Editing an antibody against a rhodanese-like protein

The target is a rhodanese-like domain-containing protein from unclassified Oscillospiraceae, possibly a single domain of it: MNFETIPAKSLDGYIGRPDCMIIDLRDWEEYCQGHIKGAVCVPFEQFQKSVPLRKNVRYVLYCERGSASLMAAKRLAGLGYQASTVIGGILSYRGRHLVLCGEGERNRH

The starting antibody Fv, numbered sequentially along each chain (H: heavy, L: light, target residues unprefixed): VH: EVQLQQSGAELVRPGASVKLSCTTSGFPITTFLLHWVKQRPEQGLEWIGRLFLPEDSIKYDPKFQGKATITVDTSSNTAYLHLSSLTSEDTAVYYCDGLTTEAPGHYWGPGTSVTVSS VL: DIVMTQSPSSLTVTTGEKVTMTCKSSQSLLDSDEQRPKITWYQQKPGQSPKLLIYWLSNRASGVPDRFTGSGSGTDFTLSISGVQAEDLAVYYCQNYHNKTITFGAGTKLELK

The two are predicted to dock like this:
Amino acid sequence: MNFETIPAKSLDGYIGRPDCMIIDLRDWEEYCQGHIKGAVCVPFEQFQKSVPLRKNVRYVLYCERGSASLMAAKRLAGLGYQASTVIGGILSYRGRHLVLCGEGERNRH
Amino acid sequence: EVQLQQSGAELVRPGASVKLSCTTSGFPITTFLLHWVKQRPEQGLEWIGRLFLPEDSIKYDPKFQGKATITVDTSSNTAYLHLSSLTSEDTAVYYCDGLTTEAPGHYWGPGTSVTVSS
Amino acid sequence: DIVMTQSPSSLTVTTGEKVTMTCKSSQSLLDSDEQRPKITWYQQKPGQSPKLLIYWLSNRASGVPDRFTGSGSGTDFTLSISGVQAEDLAVYYCQNYHNKTITFGAGTKLELK
Repeated sequence: MNFETIPAKSLDGYIGRPDCMIIDLRDWEEYCQGHIKGAVCVPFEQFQKSVPLRKNVRYVLYCERGSASLMAAKRLAGLGYQASTVIGGILSYRGRHLVLCGEGERNRH
Repeated sequence: EVQLQQSGAELVRPGASVKLSCTTSGFPITTFLLHWVKQRPEQGLEWIGRLFLPEDSIKYDPKFQGKATITVDTSSNTAYLHLSSLTSEDTAVYYCDGLTTEAPGHYWGPGTSVTVSS
Repeated sequence: DIVMTQSPSSLTVTTGEKVTMTCKSSQSLLDSDEQRPKITWYQQKPGQSPKLLIYWLSNRASGVPDRFTGSGSGTDFTLSISGVQAEDLAVYYCQNYHNKTITFGAGTKLELK
């Protein structure tokens, strides 16, 4: 199974879509100090121990610099999920949807 | 309403210890990322360390290793900064500041003044 | 350890002027030019606690006026205030967040003529 590699600027197109989940693979401390609007925090080690419930959703994965999300996307694709990974991670994001925790966002699951 | 409340001013002798408090309101302290920051008179801000309870994690600036200890009592929603072997260099205002996962905003306490005098 | 150097240490201006202050890191915080470092700016008015102005280089905190702009690249970061107001009298601190460690600059004091 293949996964998609996307540039950070493409993240804006996934925000708010019910058929997508944006997953921030960084730890909670990093998530709280800035994350992509609508992203759910699931730290990498926890994510790798789980299988997402929904197969009809595209999982858009990012981390700090891109290497952990690449590994997670390869794993999901091997399990039959739709997965995208962000090149260069959140550090490469230049858009205007970078928010702090508590800005009316969904709680972590 | 989210607030950080800090203990009152301290006047202490050199060589003594002091325990400063920072109490969260509005949400449990277990949802907070909290920092301790020192500001000496006529000087800037210095980071002492931080407490991140969702990961049960504490980290200090190396300059404060052995000087400062951060502890927490989750039942009272209170973090503590313990300062030991006080000298005149420890005379400062000590702030707690932080974020909570449950509400927007970056919150600062009012600061606690510590004066070390002989 | 990363050192953050702010300049100038103080500025005296009249209302309506544009102000620029700088913050420089002792080493690169980035793997490439495409990355944005976690630089934060605080405002501390006389007798008050610090207040968040800018997070992650250029994002204004809620309620911060448009006249405040954060920017920078490499090791050089700036806070600009277009059309300084009387209420902007304060000390401004930059802060770096790197590897879960925080480092503050020494501050820039903004005064009015």

Every structure and every effect on binding here comes from computation, not experiment.

What happens in CDR-L1 with aspartate in place of L:Glu34 and threonine in place of L:Arg36? Their backbones hydrogen-bond to Arg94 and Leu91 respectively, and L:Arg36 lies against the like-charged Arg94. The variant ranks level with the start, which remains the running best. Those bonds persist and threonine adds another to Leu91, suggesting that the backbone does much of the work.

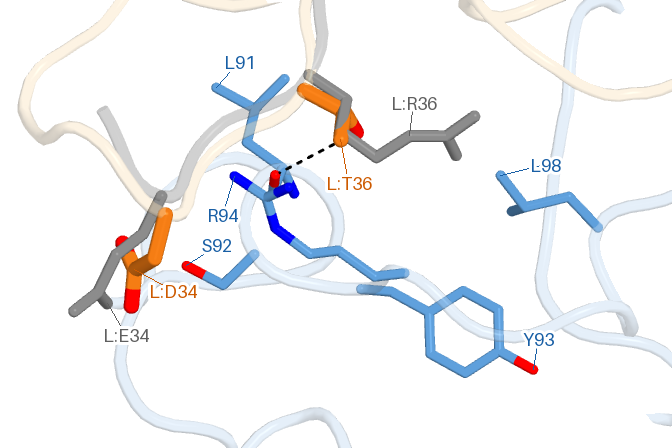
L:Asp34 and L:Thr36 near Leu91 and Arg94, with old side chains gray, new ones orange and target residues blue. Throughout, dashed lines are the polar contacts of just the one model drawn; the discussion ignores those that don't recur across predictions.

How about isoleucine in place of H:Leu33, which touches Glu29 and Gln33, and arginine in place of H:Pro104, which touches Gly102? Predicted binding hardly moves. Arginine meets Val99 and forms a salt bridge with Glu103, but isoleucine loses Gln33, so gains and losses may cancel.

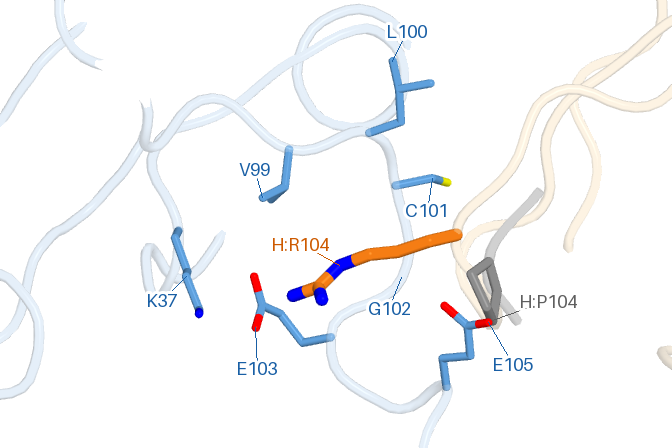
Arginine in place of H:Pro104, near Val99 and Glu103.

What of histidine in place of H:Leu33 and tryptophan in place of H:Phe52, a CDR-H2 residue against Trp28 and Glu29? The ranking holds steady. Histidine keeps leucine's partners, while tryptophan trades Glu29 for Cys32 and H:Glu55 loses its hydrogen bond to Trp28's backbone. The larger ring seems merely to redistribute contacts.

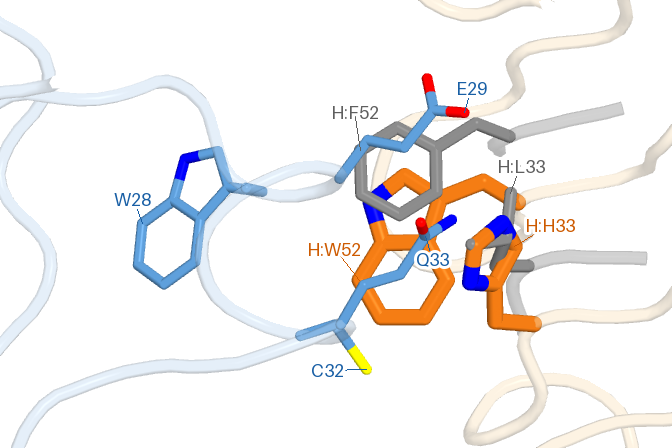
H:His33 and H:Trp52 beside Trp28, Glu29, Cys32 and Gln33.

What follows from tyrosine in place of both H:Phe52, beside Trp28 and Glu29, and L:Glu34, bonded to Arg94? The variant is predicted to bind much as before. H:Tyr52 hydrogen-bonds to Glu29's backbone and L:Tyr34 adds contact with Ser92, but H:Glu55 again loses its bond, perhaps offsetting them.

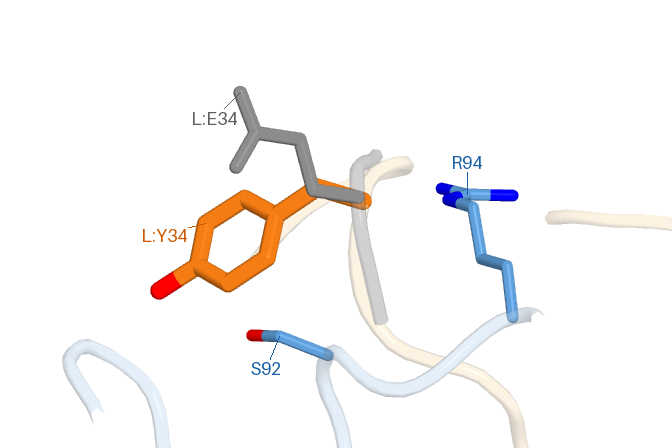
Tyrosine in place of L:Glu34, near Ser92 and Arg94.

How does valine in place of H:Thr101, which only grazes Cys32, Cys101 and Gly102, combine with threonine in place of L:Arg36, next to Leu91 and Arg94? The pair ranks about the same. Valine settles against Cys32, and threonine bonds to the backbones of Leu91 and Tyr93. Removing the positive charge near Arg94 again brings no evident benefit.

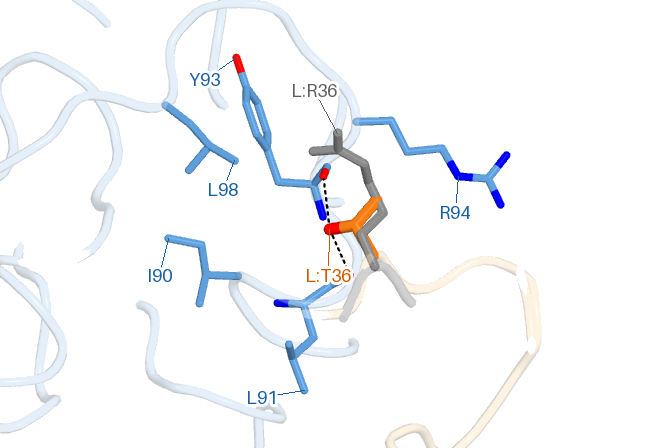
Threonine in place of L:Arg36, near Leu91, Tyr93 and Arg94.

What about serine in place of H:His35 and tyrosine in place of L:Asp33, where the old residues only brush Gln33 and Arg94 respectively? The ranking is essentially unchanged. Serine makes no lasting contact and tyrosine still just skims Arg94, so both positions are probably peripheral.

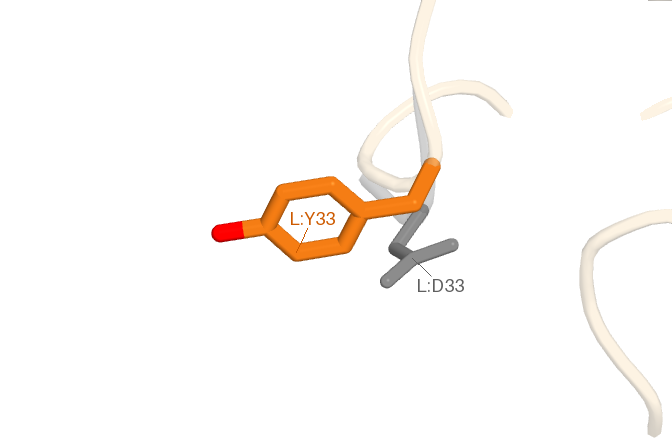
Tyrosine in place of L:Asp33, with no target residue close enough to draw.

What does tyrosine in place of L:Lys100 do, given that this CDR-L3 lysine salt-bridges Asp27 and touches Glu29? Predicted binding stays level. Tyrosine hydrogen-bonds to Asp27 and lies along Asp27, Glu29 and Glu30, plausibly making up for the lost charge pair.

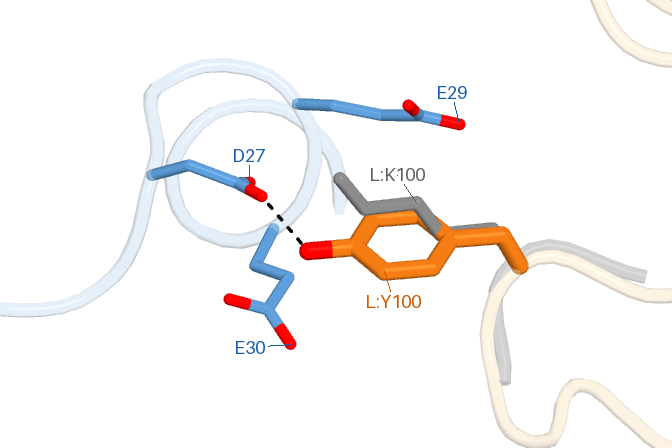
Tyrosine in place of L:Lys100, beside Asp27, Glu29 and Glu30.

How do tyrosine in place of H:Glu55 and glutamine in place of H:Glu102 fare? The first glutamate bonds to Trp28's backbone near the like-charged Asp27, and the second grazes Gly102 and Asn107. The variant ranks alongside the start. Tyrosine rests on Trp28 while glutamine stays marginal, so packing and relief from repulsion may only repay the lost bond.

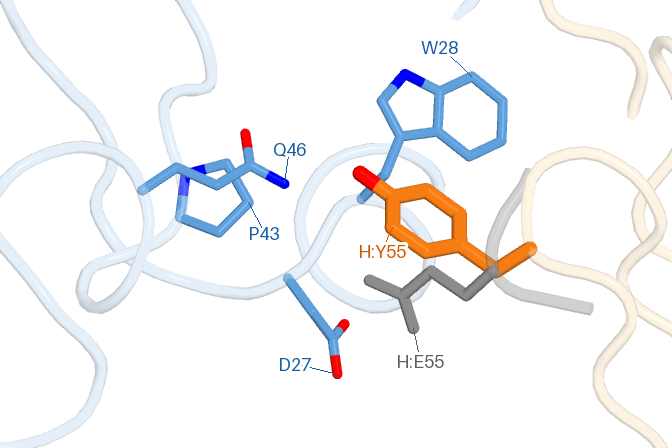
Tyrosine in place of H:Glu55, near Asp27, Trp28 and Pro43.

What comes of leucine in place of L:Asp31, which salt-bridges Arg65, and methionine in place of L:Lys38, which salt-bridges Glu64 near Arg26? This variant is predicted to bind worse. Leucine still touches Arg65 and methionine reaches Gln33, but the salt bridges are gone. This charged loop likely needs complementary charge, though neither edit is tested alone.

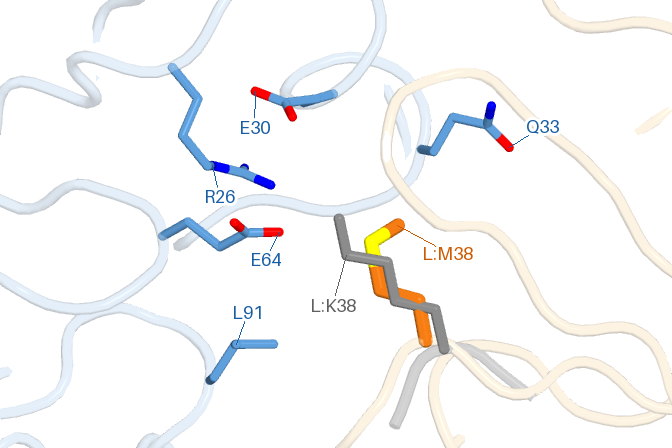
Methionine in place of L:Lys38, near Arg26, Gln33 and Glu64.

And lysine in place of L:Arg36, which bonds to Leu91 and lies against Arg94? The ranking does not shift appreciably. Lysine preserves both contacts, as expected of a position that seems to act mainly through its backbone.

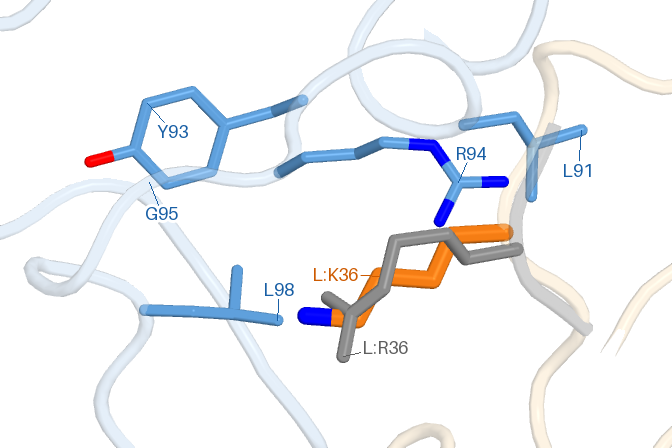
Lysine in place of L:Arg36, near Leu91 and Arg94.

What happens with asparagine in place of H:Phe52, against Trp28 and Glu29, together with tyrosine in place of H:Glu55, bonded to Trp28? The variant ranks higher and becomes the running best, carrying both edits forward. Asparagine touches Trp28, tyrosine covers Trp28 and Pro43, and H:Leu33 and H:Pro54 now reach Trp28 too. Since H:Tyr55 brought no gain in its earlier pairing, the smaller residue at 52 may be what lets the loop close around the target's ring.

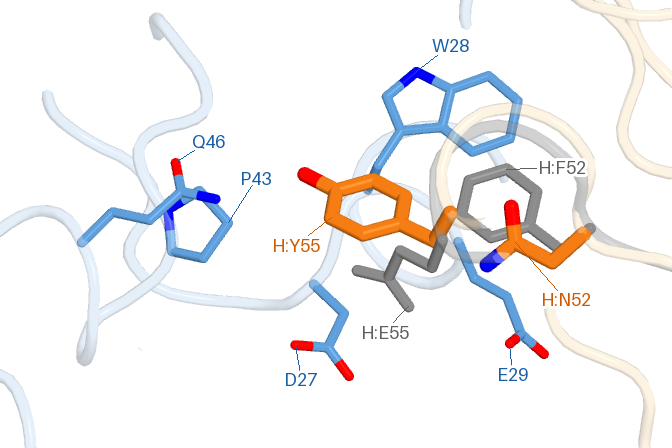
H:Asn52 and H:Tyr55 near Trp28, Glu29 and Pro43.

How about tyrosine in place of H:Asn52 and isoleucine in place of H:Tyr55, both now touching Trp28? Predicted binding is worse than for the running best. Tyrosine contacts Trp28 and Glu29, but isoleucine finds no steady partner, and H:Leu33 and H:Pro54 leave Trp28. Bulk at 52, the missing ring at 55, or both may loosen the fit.

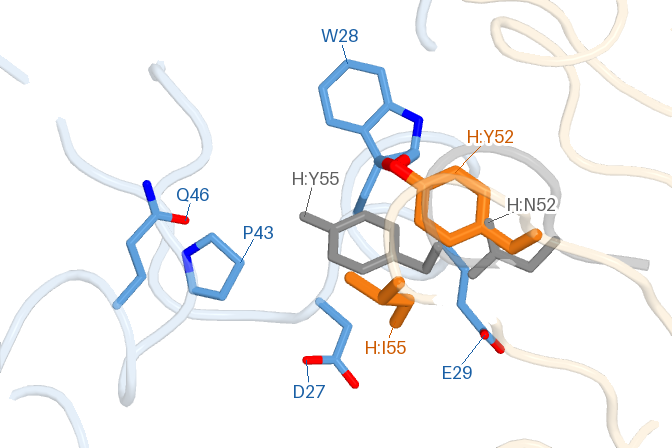
H:Tyr52 and H:Ile55 near Trp28, Glu29 and Pro43.

What does glycine in place of L:Glu34 do to a position whose backbone bonds to Arg94? The variant ranks lower. The bond survives, so contacts do not explain this. Aspartate and tyrosine were tolerated in paired edits, which suggests that glycine makes the loop too flexible.

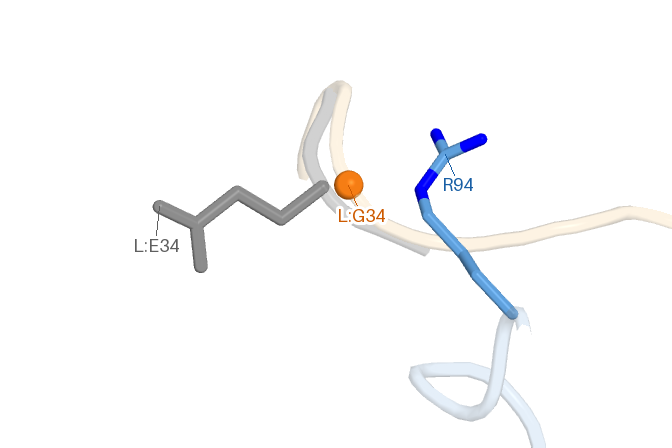
Glycine in place of L:Glu34, beside Arg94.

What of glutamate in place of H:Tyr55, which covers Trp28 and Pro43, and phenylalanine in place of L:Tyr97, which hydrogen-bonds to Glu29 and touches Glu30 and Gln33? The variant ranks about even with the running best, which stands. Glutamate regains its bond to Trp28's backbone, while phenylalanine loses the hydrogen bond but lies against Glu29 and Gln33. With H:Asn52 present, neither tyrosine appears essential.

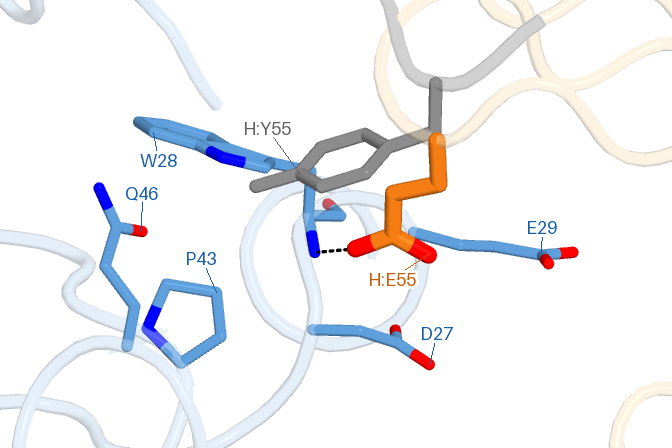
Glutamate in place of H:Tyr55, near Asp27, Trp28 and Pro43.

How does lysine in place of H:Pro54, another neighbor of Trp28, fare? It is predicted to bind better and joins the running best. Lysine also lies against Trp28, and H:Leu99 gains contact with Leu100. A long, positive side chain may suit an aromatic ring flanked by acidic residues, although no new salt bridge appears.

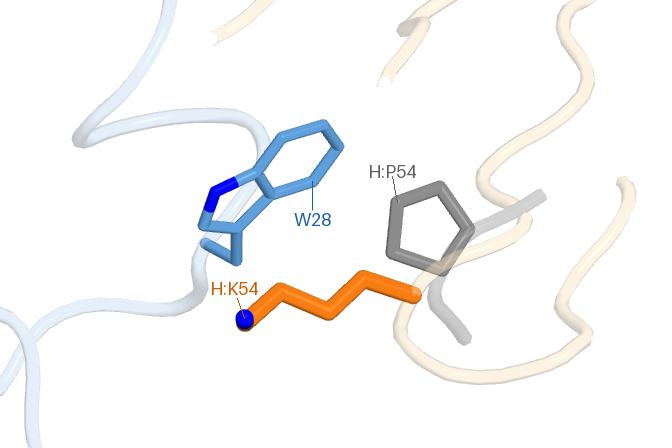
Lysine in place of H:Pro54, beside Trp28.

What follows from glutamate in place of L:Tyr55, a framework residue that bonds to Leu98's backbone and rests on Leu100? The variant ranks far lower. Glutamate loses the bond and scarcely reaches Leu100, and despite some new contacts elsewhere, H:Leu33 and H:Leu99 slip off Cys32. A short, charged side chain probably suits these leucines poorly.

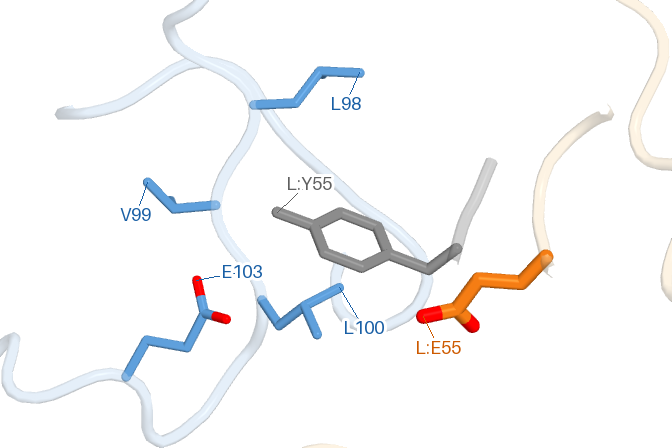
Glutamate in place of L:Tyr55, near Leu98 and Leu100.

And what about arginine in place of L:Tyr55, again facing Leu98 and Leu100? It is predicted to bind worse, though less severely than glutamate. Arginine keeps both contacts, yet H:Leu33 and H:Asn52 lose Trp28. Its length may stand in for tyrosine locally, while its charge or shape unsettles the wider interface.

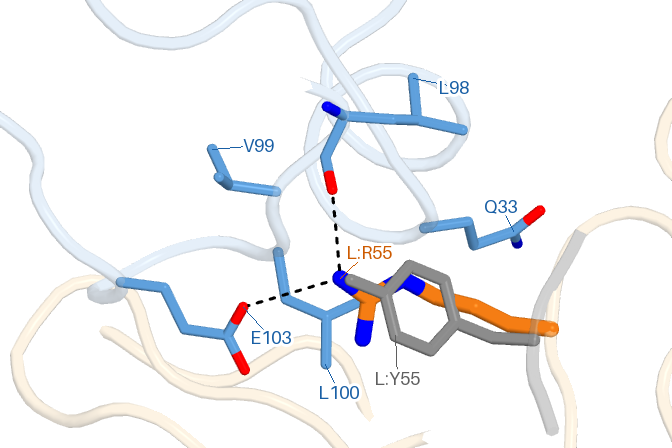
Arginine in place of L:Tyr55, near Leu98 and Leu100.

The overall best carries H:Asn52, H:Lys54 and H:Tyr55, all in CDR-H2, and is predicted to bind far better than the start: VH: EVQLQQSGAELVRPGASVKLSCTTSGFPITTFLLHWVKQRPEQGLEWIGRLNLKYDSIKYDPKFQGKATITVDTSSNTAYLHLSSLTSEDTAVYYCDGLTTEAPGHYWGPGTSVTVSS VL: DIVMTQSPSSLTVTTGEKVTMTCKSSQSLLDSDEQRPKITWYQQKPGQSPKLLIYWLSNRASGVPDRFTGSGSGTDFTLSISGVQAEDLAVYYCQNYHNKTITFGAGTKLELK

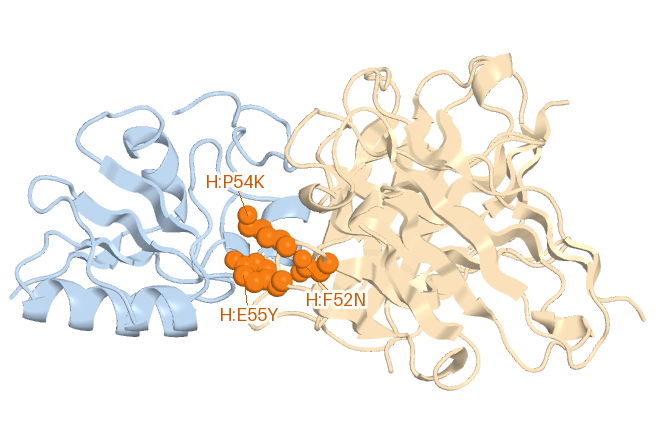
The final complex, with the target pale blue, the binder pale orange and changed side chains as orange spheres.

The predictions favor a binder that surrounds the target's helical Trp28, with a small residue at H:52, lysine at H:54 and tyrosine, or perhaps glutamate, at H:55. H:Leu33 and H:Leu99 supply nonpolar cover for Cys32 and Gln33. The patch around Leu98 and Leu100 prefers tyrosine at L:55, while the unedited L:Trp56 covers Ile90, Leu91 and Leu98. Opposite charges pair H:Arg50 with Glu29, L:Asp31 with Arg65, L:Lys38 with Glu64, and L:Lys100 with Asp27, although tyrosine also serves at L:100. Backbone bonds from L:34 and L:36 hold Arg94 and Leu91 and tolerate several side chains. The predictions argue against glutamate or arginine at L:55, glycine at L:34, tyrosine at H:52 combined with isoleucine at H:55, and making L:31 and L:38 nonpolar together.